# Fitting a helical minibinder to a toluene tolerance protein

The chemical problem at this site was to cover a broad patch of aromatic and aliphatic side chains without stranding the polar groups beside it. The target was a toluene tolerance protein from unclassified Pelagibacteraceae, and the binder was a 68-residue miniprotein. Nobody measured binding, so every structure and outcome here is a computed prediction.

Target sequence: MNNSDGQNNENYDDYVKFVEKNFAVKSIAYGLIPESILSKSDKSDLKNYEASFQNYITKTIYNLSNNATSGEIKLIDIDLKDNIYQINSKIIDGRDSINLYWKVASINSSFKILDVIVENTSYFVTKKSEFSKILRKNRGDIRKLTEEINKI

Starting binder: MKKSYAERSIAAIEAVRDRLSEDMTPEEQEVLLDGFLKHVAPIIFGLKPPDEEFTLETVDELLEEARQ

In silico complex, binder last:
């Protein structure tokens, strides 16, 4: 009866470490911002943006863990090009499947996720459109983007 | 003393990193990347990882099998 499914053992700090260990957060976060805004922004403001983005990913994954379901991810194939693993896989959920394509860096004994493409859409690129909208409304002020991310 | 999903996955990714190299055969790389997909990747999508752990011992056994 007392299910040992791990929901009672999930704590936020473990997910902070999970994200730090598995995701190339700086590379992903900066890739979501137009180069012109990156170049004009103060370094401290960029660090705050990066931290807010990391916390956003952490909260997203942590919240999913509270309602974790069954499913399996199967490998289809692997290619290594320019120190990036290109991994084709799919989630299998009974009769349904969803294609996942991973880009994972292998440089300097780092094994960190750069992107995941769900079907034909990058997991992080959907955020690029959303972030661009916030930046346009705020004259490219990355501090306003950070404020909006922190509200999530 | 149950480990969280994230704790088990951190241990798994550390085992993958410790053994993964560009010098491995494709078959050996598949062992490690399959381990990543089975024990780490599910957490990103709110899926439960397997109950069994993916340790260095597990990795070494699978690599030996892949070498024949």
């Amino acid at each position: 009866m007392n299910n040992s499914d791990g929901q009672n053992n999930e704590n936020y700090d473990d997910y902070v470490k999970f994200v730090e260990k598995n995701f190339a957060v700086k590379s992903i976060a900066y890739g979501l911002i137009p180069e012109s805004i990156l170049s004009k922004s103060d370094k401290s403001d960029l660090k705050n943006y990066e931290a807010s983005f990391q916390n956003y990913i952490t909260k997203t994954i942590y919240n999913l863990s509270n309602n974790a379901t069954s499913g399996e991810i199967k490998l289809i194939d692997i290619d290594l090009k320019d120190n990036i693993y290109q991994i084709n896989s799919k989630i299998i959920d009974g009769r349904d499947s969803i294609n996942l394509y991973w880009k994972v860096a292998s440089i300097n004994s780092s094994f960190k996720i750069l992107d995941v493409i769900v079907e034909n859409t990058s997991y992080f690129v959907t955020k690029k459109s959303e972030f661009s909208k916030i930046l346009r409304k705020n004259r490219g002020d990355i501090r306003k983007l950070t404020e909006e991310i922190n509200k999530i | 003393m149950k480990k969280s999903y994230a704790e088990r996955s951190i241990a798994a990714i550390e085992a993958v990193r410790d053994r993964l190299s560009e010098d491995m055969t494709p078959e050996e790389q598949e062992v490690l990347l399959d381990g990543f997909l089975k024990h780490v990747a599910p957490i990103i999508f709110g899926l439960k990882p397997p109950d069994e752990e993916f340790t260095l011992e597990t990795v070494d056994e699978l690599l030996e099998e892949a070498r024949q």

The binder's first helix lay along target Asp14, Phe18 and Lys21. Its second helix crossed the hydrophobic surface around target Trp102, and the following loop paired with the backbone of target Thr69. Each round applied several binder substitutions to the current lead, initially this starting design.

## The hydrophobic core and its rim

Round 1 combined E7R, E22M, F45Y and K48E, and scored far below the current lead. Binder Arg7 replaced a repulsion with a salt bridge to target Asp14. However, binder Tyr45 kept only target Ile91 and Leu100, losing the phenylalanine's contacts with Trp102, Val116, Val118 and Tyr123. A hydroxyl may have been costly in such greasy surroundings.

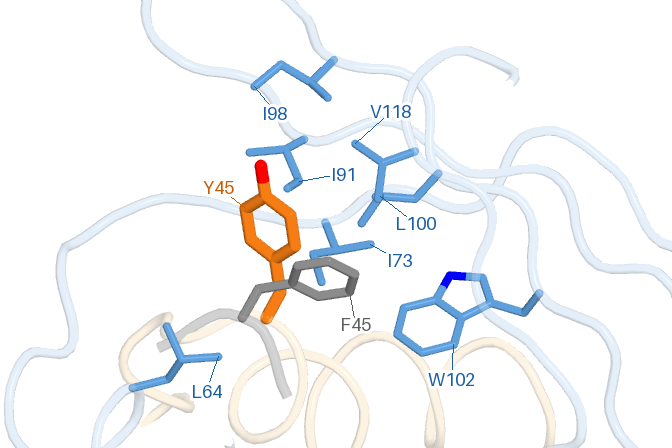
F45Y near target Ile91, Leu100 and Trp102, with the old side chain gray, the new one orange and target residues blue. Only one of the repeated predictions is pictured each time, with dashes for its possible hydrogen bonds; a bond that most other predictions lack is treated as absent in the text.

In round 2, S4N, L20F and I44F weakened the modelled interaction. Both new rings added contacts, binder Phe20 with target Ser106 and binder Phe44 with target Asn22 and Ile113, but binder Tyr5 let go of target Glu10. The extra bulk may have disturbed the overall fit.

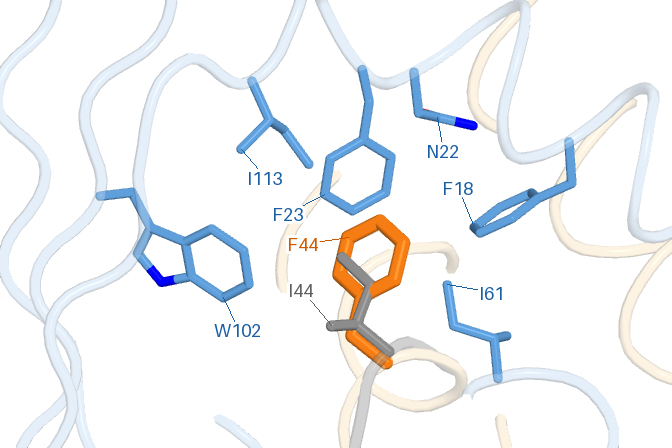
I44F among target Phe18, Asn22, Phe23 and Trp102.

Round 3, with S9D, E22L, D34N and F45L, was strongly disfavored by the calculation. The pose shifted, and binder position 9, now charged, left target Phe18 for Ser27. Binder Leu45 touched target Ile73, Leu100 and Trp102 but missed Val116 and Val118, suggesting that it filled the pocket less well than the ring.

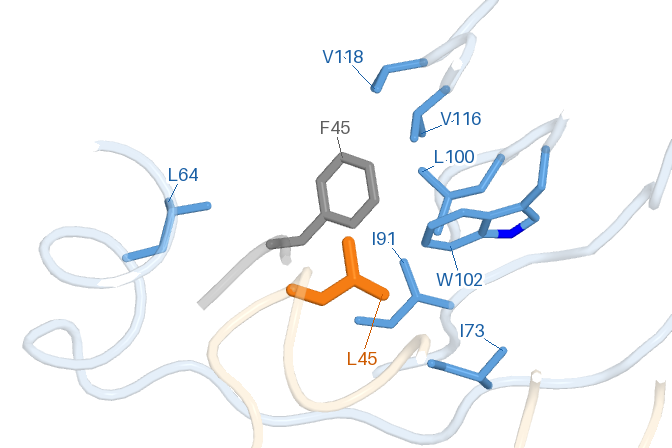
F45L beside target Ile73, Leu100, Trp102 and Val118.

## The N-terminus and the far end of helix 2

S4T, Y5F, E22D and I43L were together predicted to be harmful in round 4. Binder Leu43 kept the isoleucine's partners, target Tyr15 and Phe18. Binder positions 4 and 5 lost their hold on target Glu10, Asp14 and Ala68, and binder Lys48 lost packing too, so a loosened rim seemed the likelier cause.

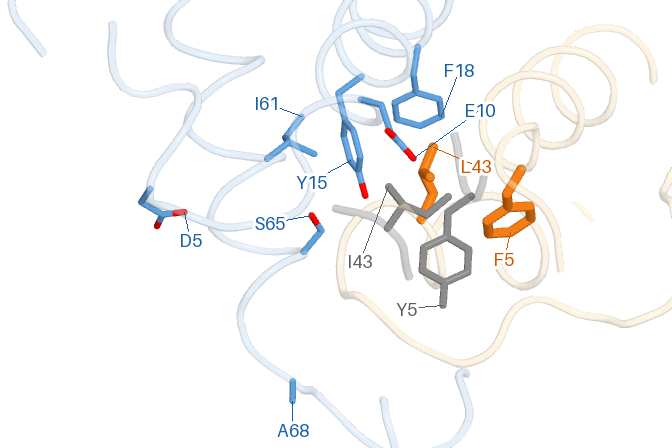
I43L and Y5F with target Glu10, Tyr15, Phe18 and Ala68.

Round 5 introduced A6N, E22Q, L47R and K48E, making binding much less likely, by the model. Binder Asn6 gave up the alanine's fit against target Asp14 and Tyr15. In the binder loop, Arg47 left target Ile73, while position 48 lost its backbone hydrogen bond to target Thr69. These polar replacements may have unseated both segments.

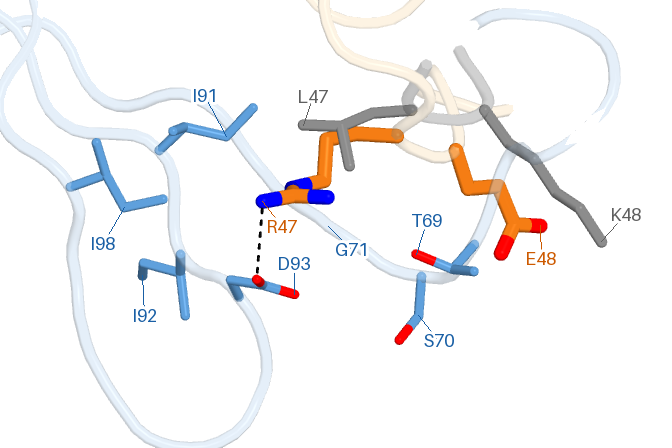
L47R and K48E near target Thr69, Ser70, Gly71 and Ile91.

Round 6 tried A6K, F36L and G46L and scored far below the current lead. The model could not place this binder reliably. Previously, binder Phe36 had rested on target Trp102, Phe111 and Ile113, and binder Gly46 had bonded to the backbone of target Thr69, possibly in a geometry that leucine could not adopt.

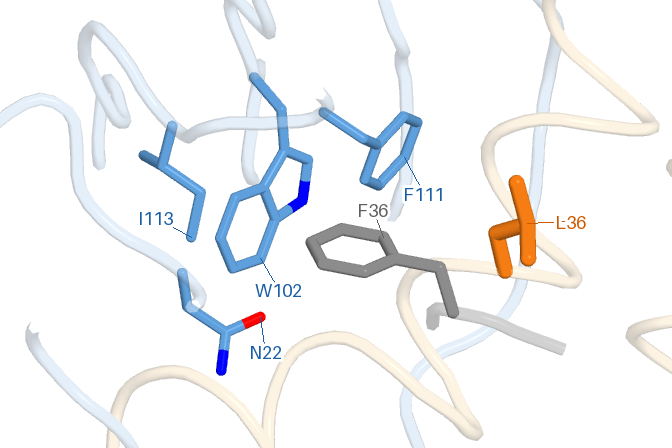
F36L, with the variant laid onto the earlier design's pose, near target Trp102, Phe111 and Ile113.

## The faces of the two helices

With E7I, L37F and K38R in round 7, the modelled interaction became much weaker. Binder Ile7 removed the repulsion with target Asp14, but binder Phe37 lost the leucine's contact with target Ile73, which binder position 38 also stopped grazing. Binder Phe36 came off target Trp102, perhaps displaced by its bulkier neighbor.

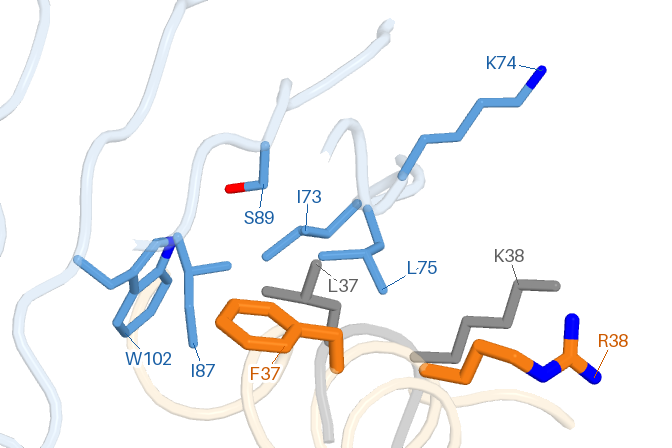
L37F and K38R beside target Ile73, Leu75, Ile87 and Trp102.

Round 8's A6V, I43Q and I44L were predicted to be harmless, scoring about level with the current lead, and were not carried forward. Binder Val6 gained target Phe18, while binder Gln43 lost target Tyr15. Binder Leu44 retained target Phe18, Phe23 and Trp102 and added a backbone hydrogen bond to target Tyr123. The gains may have offset the N-terminal hydrogen bonds that were lost.

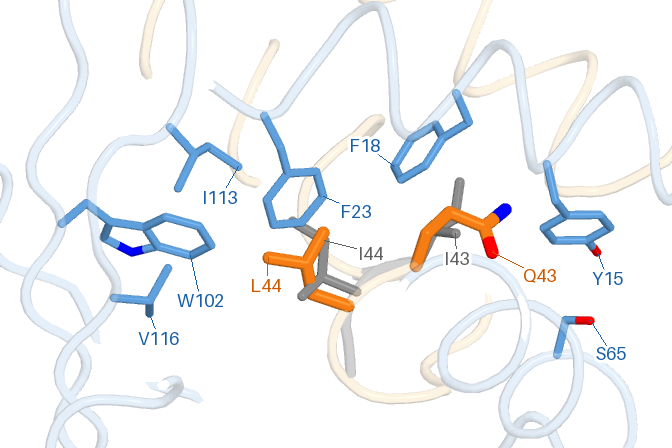
I44L and I43Q with target Tyr15, Phe18, Phe23 and Trp102.

Round 9 brought R17V, E30I, F45L and G46L, which the calculation strongly disfavored. No dependable pose emerged. The set removed binder Arg17, which had hydrogen-bonded to the backbone of target Lys21 and Phe111, along with the core ring and loop glycine, so blame could not be divided.

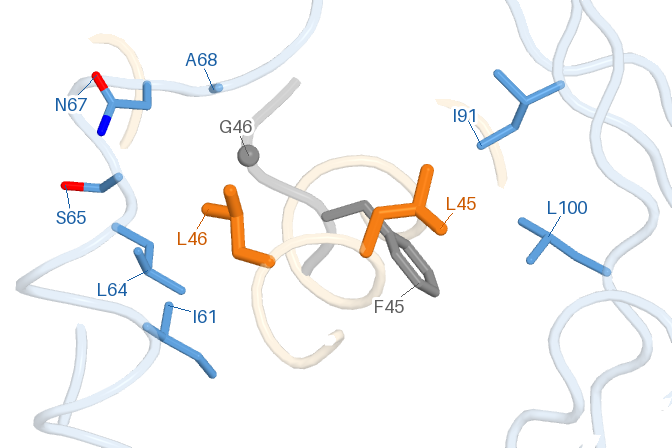
F45L and G46L near target Leu64, Ala68, Ile91 and Leu100.

K2E, Y5N and D34K scored below the current lead in round 10. Binder Asn5 held target Glu10 but lacked the tyrosine's reach to target Ala68. Binder Lys34 settled against target Leu75 and Ile78, yet binder Arg17 lost its bonds to the target backbone, apparently a poor exchange.

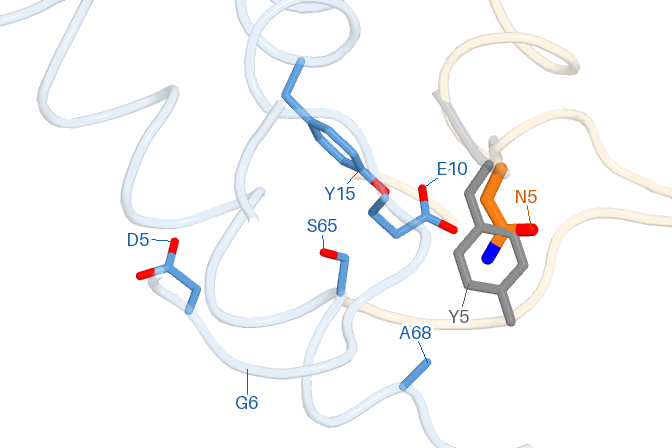
Y5N near target Glu10, Tyr15 and Ala68.

Round 11 combined I13V, F36M, L37F and F45D and was predicted to be very harmful. The binder's placement became uncertain. All four original side chains had packed against the target, and putting a carboxylate among target Ile91, Leu100 and Trp102 was plausibly the greatest strain, since it would shed water without finding a countercharge.

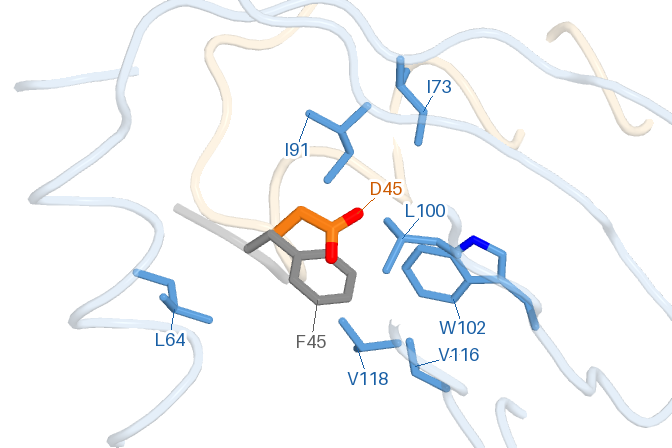
F45D among target Ile91, Leu100, Trp102 and Val116.

Round 12 combined I10V, F36W and I43L and scored above the current lead, so all three were carried forward. Binder Trp36 kept target Trp102, Phe111 and Ile113 and also reached Ile87. Binder Val10 released target Lys21, while binder Leu43 kept the same partners. The larger indole may have filled the hydrophobic surface better, although its effect was not isolated.

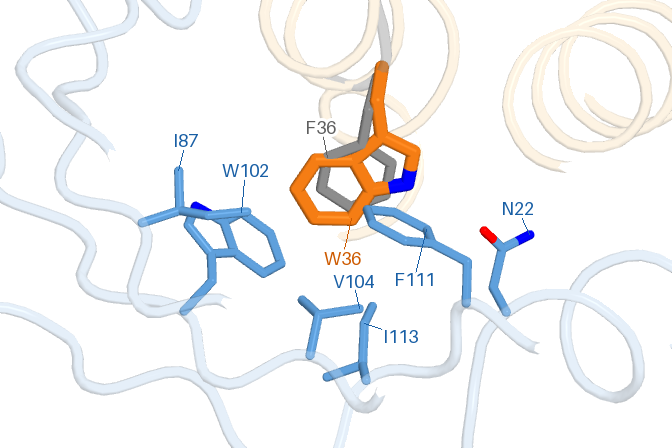
F36W among target Ile87, Trp102, Phe111 and Ile113.

## The loops and their neighboring helical positions

In round 13, S4T, L20Y and S21E made binding less likely, by the model. Binder Thr4 lost the serine's hydrogen bond to target Asp14. Between the helices, binder Tyr20 lost the leucine's contacts with target Tyr85 and Phe111, and binder position 21 still had no partner. Either loss could have contributed.

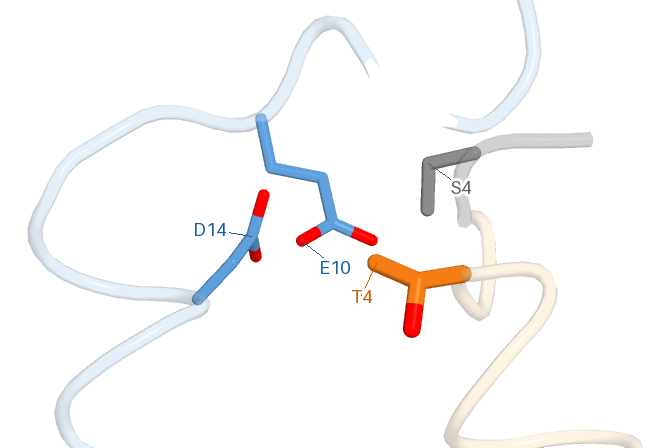
S4T near target Glu10 and Asp14, with the old binder laid onto the new pose.

Round 14 tested E14V, S21I, L33G and L47M, and fell far below the current lead in score. There was no trustworthy pose to inspect. Glycine removed a side chain that had covered target Ile78, Tyr85, Ile87 and Phe111, and probably destabilized helix 2. Binder Val14 also could not keep the glutamate's salt bridge to target Lys21.

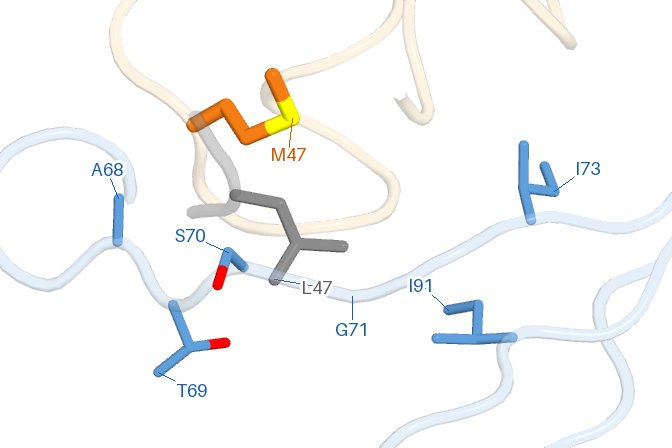
L47M beside target Gly71, Ile73 and Ile91.

E14I, Q29N, L37S and F45Y were heavily disfavored by the calculation in round 15. Binder Tyr45 kept the ring's contacts this time, though burying its hydroxyl may still have cost something. Binder Ser37 merely brushed target Ile73, abandoning Leu75, Ser89 and Trp102, and binder Ile14 lost the salt bridge. A new hydrogen bond from binder Asn29 to target Tyr85 evidently did not compensate.

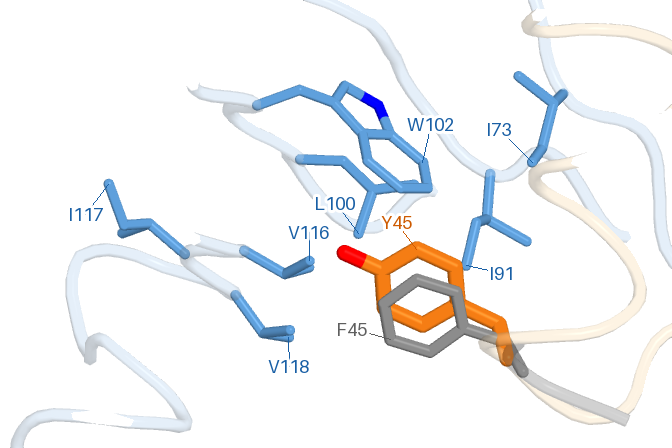
F45Y with target Ile91, Leu100, Trp102, Val116 and Val118.

Round 16's S4R, D34T, I44P and L47A greatly weakened the modelled interaction. Binder Pro44 kept target Phe18 but lost Phe23 and Trp102, and binder Ala47 only skimmed the surface. Binder Arg4 lost the bond to target Asp14. Reduced hydrophobic coverage, with proline possibly distorting the helix, offered a reasonable explanation.

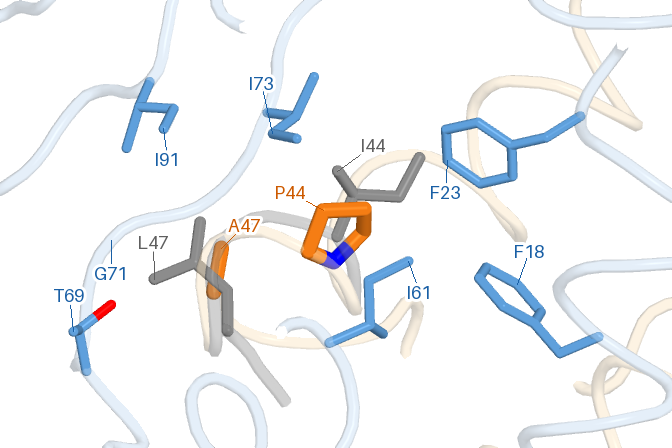
I44P and L47A near target Phe18, Phe23, Gly71 and Ile73.

## Around target Asn22 and Phe111

Round 17's R17N, L20Y, S21E and V40S strengthened the modelled interaction, and this variant became the current lead. Binder Asn17 removed a positive charge near target Lys21 and bonded to the backbone of target Phe111. Binder Ser40 traded packing on target Phe18 for a hydrogen bond to target Asn22. Binder Tyr20 bonded to target Tyr85 and lay against Ser106, Ser109 and Phe111, while binder Glu21 stayed unengaged. L20Y and S21E had also appeared in the disfavored round 13, so any benefit from them probably depended on the accompanying substitutions.

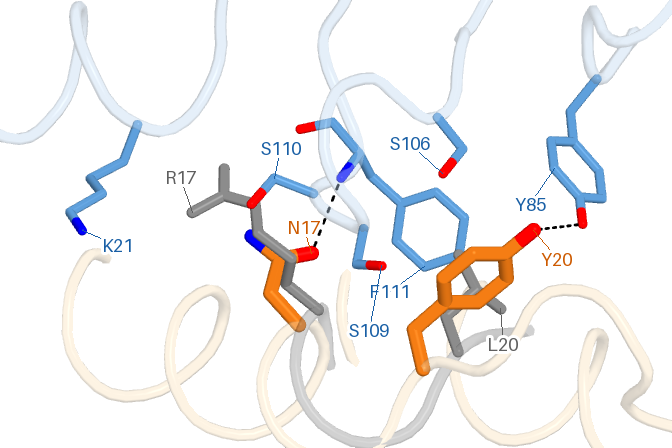
R17N and L20Y with target Lys21, Tyr85, Ser109 and Phe111.

In round 18, L33A, D34Y, S40H and G46L were predicted to be very harmful. The model settled on no clear arrangement. Possible causes included shortening binder Leu33 over target Tyr85 and Ile87, crowding target Asn22 with histidine, and again replacing the loop glycine.

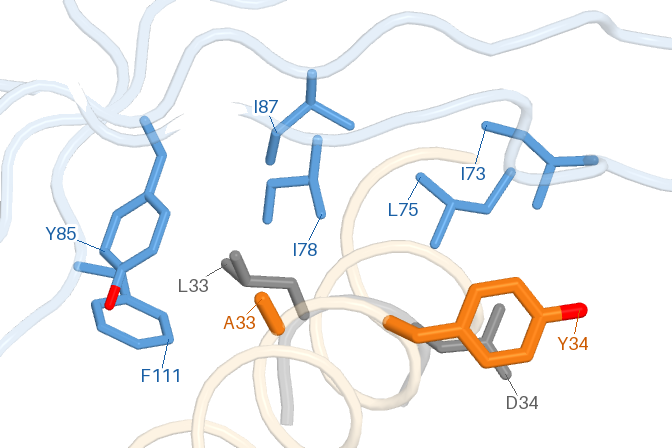
L33A and D34Y near target Leu75, Ile78, Tyr85 and Ile87.

Round 19 applied R8K, E14D, Q29M and I44R, and scored far below the current lead. Binder Arg44 left target Phe18 and bonded to target Asn22, which lost its bonds to binder Trp36 and Ser40. The new charge probably sat poorly beside target Phe23 and Trp102. Binder Asp14 also lost the salt bridge to target Lys17, and binder Met29 the hydrogen bond to target Tyr85.

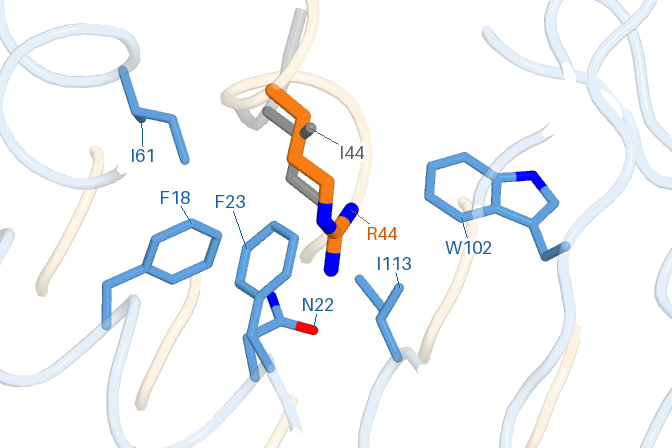
I44R among target Phe18, Asn22, Phe23 and Trp102.

## The whole interface

The best design came from round 17 and scored far above the start, carrying I10V, R17N, L20Y, S21E, F36W, V40S and I43L.

Final binder: MKKSYAERSVAAIEAVNDRYEEDMTPEEQEVLLDGWLKHSAPLIFGLKPPDEEFTLETVDELLEEARQ

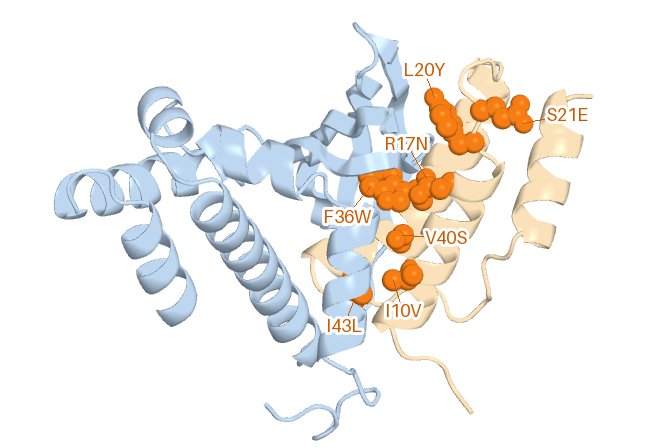
The final complex, with the target pale blue, the binder pale orange and side chains that differ from the start as orange spheres.

Because substitutions always came in groups, preferences at single positions remained inferences. The predictions favored a hydrophobic face on binder helix 2: leucines at 33 and 37, a large aromatic at 36, isoleucine or leucine at 43 and 44, and phenylalanine at 45. They also favored keeping binder Gly46, Leu47 and Lys48 along the loop around target Thr69.

At the edges, the model preferred polar groups with specific partners. Binder Ser4 and Tyr5 met target Asp14 and Glu10, and binder Glu14 bridged target Lys17 and Lys21. Binder Asn17 reached the backbone of target Phe111, binder Tyr20 and Gln29 shared target Tyr85, and binder Trp36 and Ser40 shared target Asn22.

The calculation disfavored designs that shrank binder position 33, put serine or phenylalanine at 37, put a ring or charge at 44, or replaced Phe45 or Gly46, even when they gained contacts elsewhere.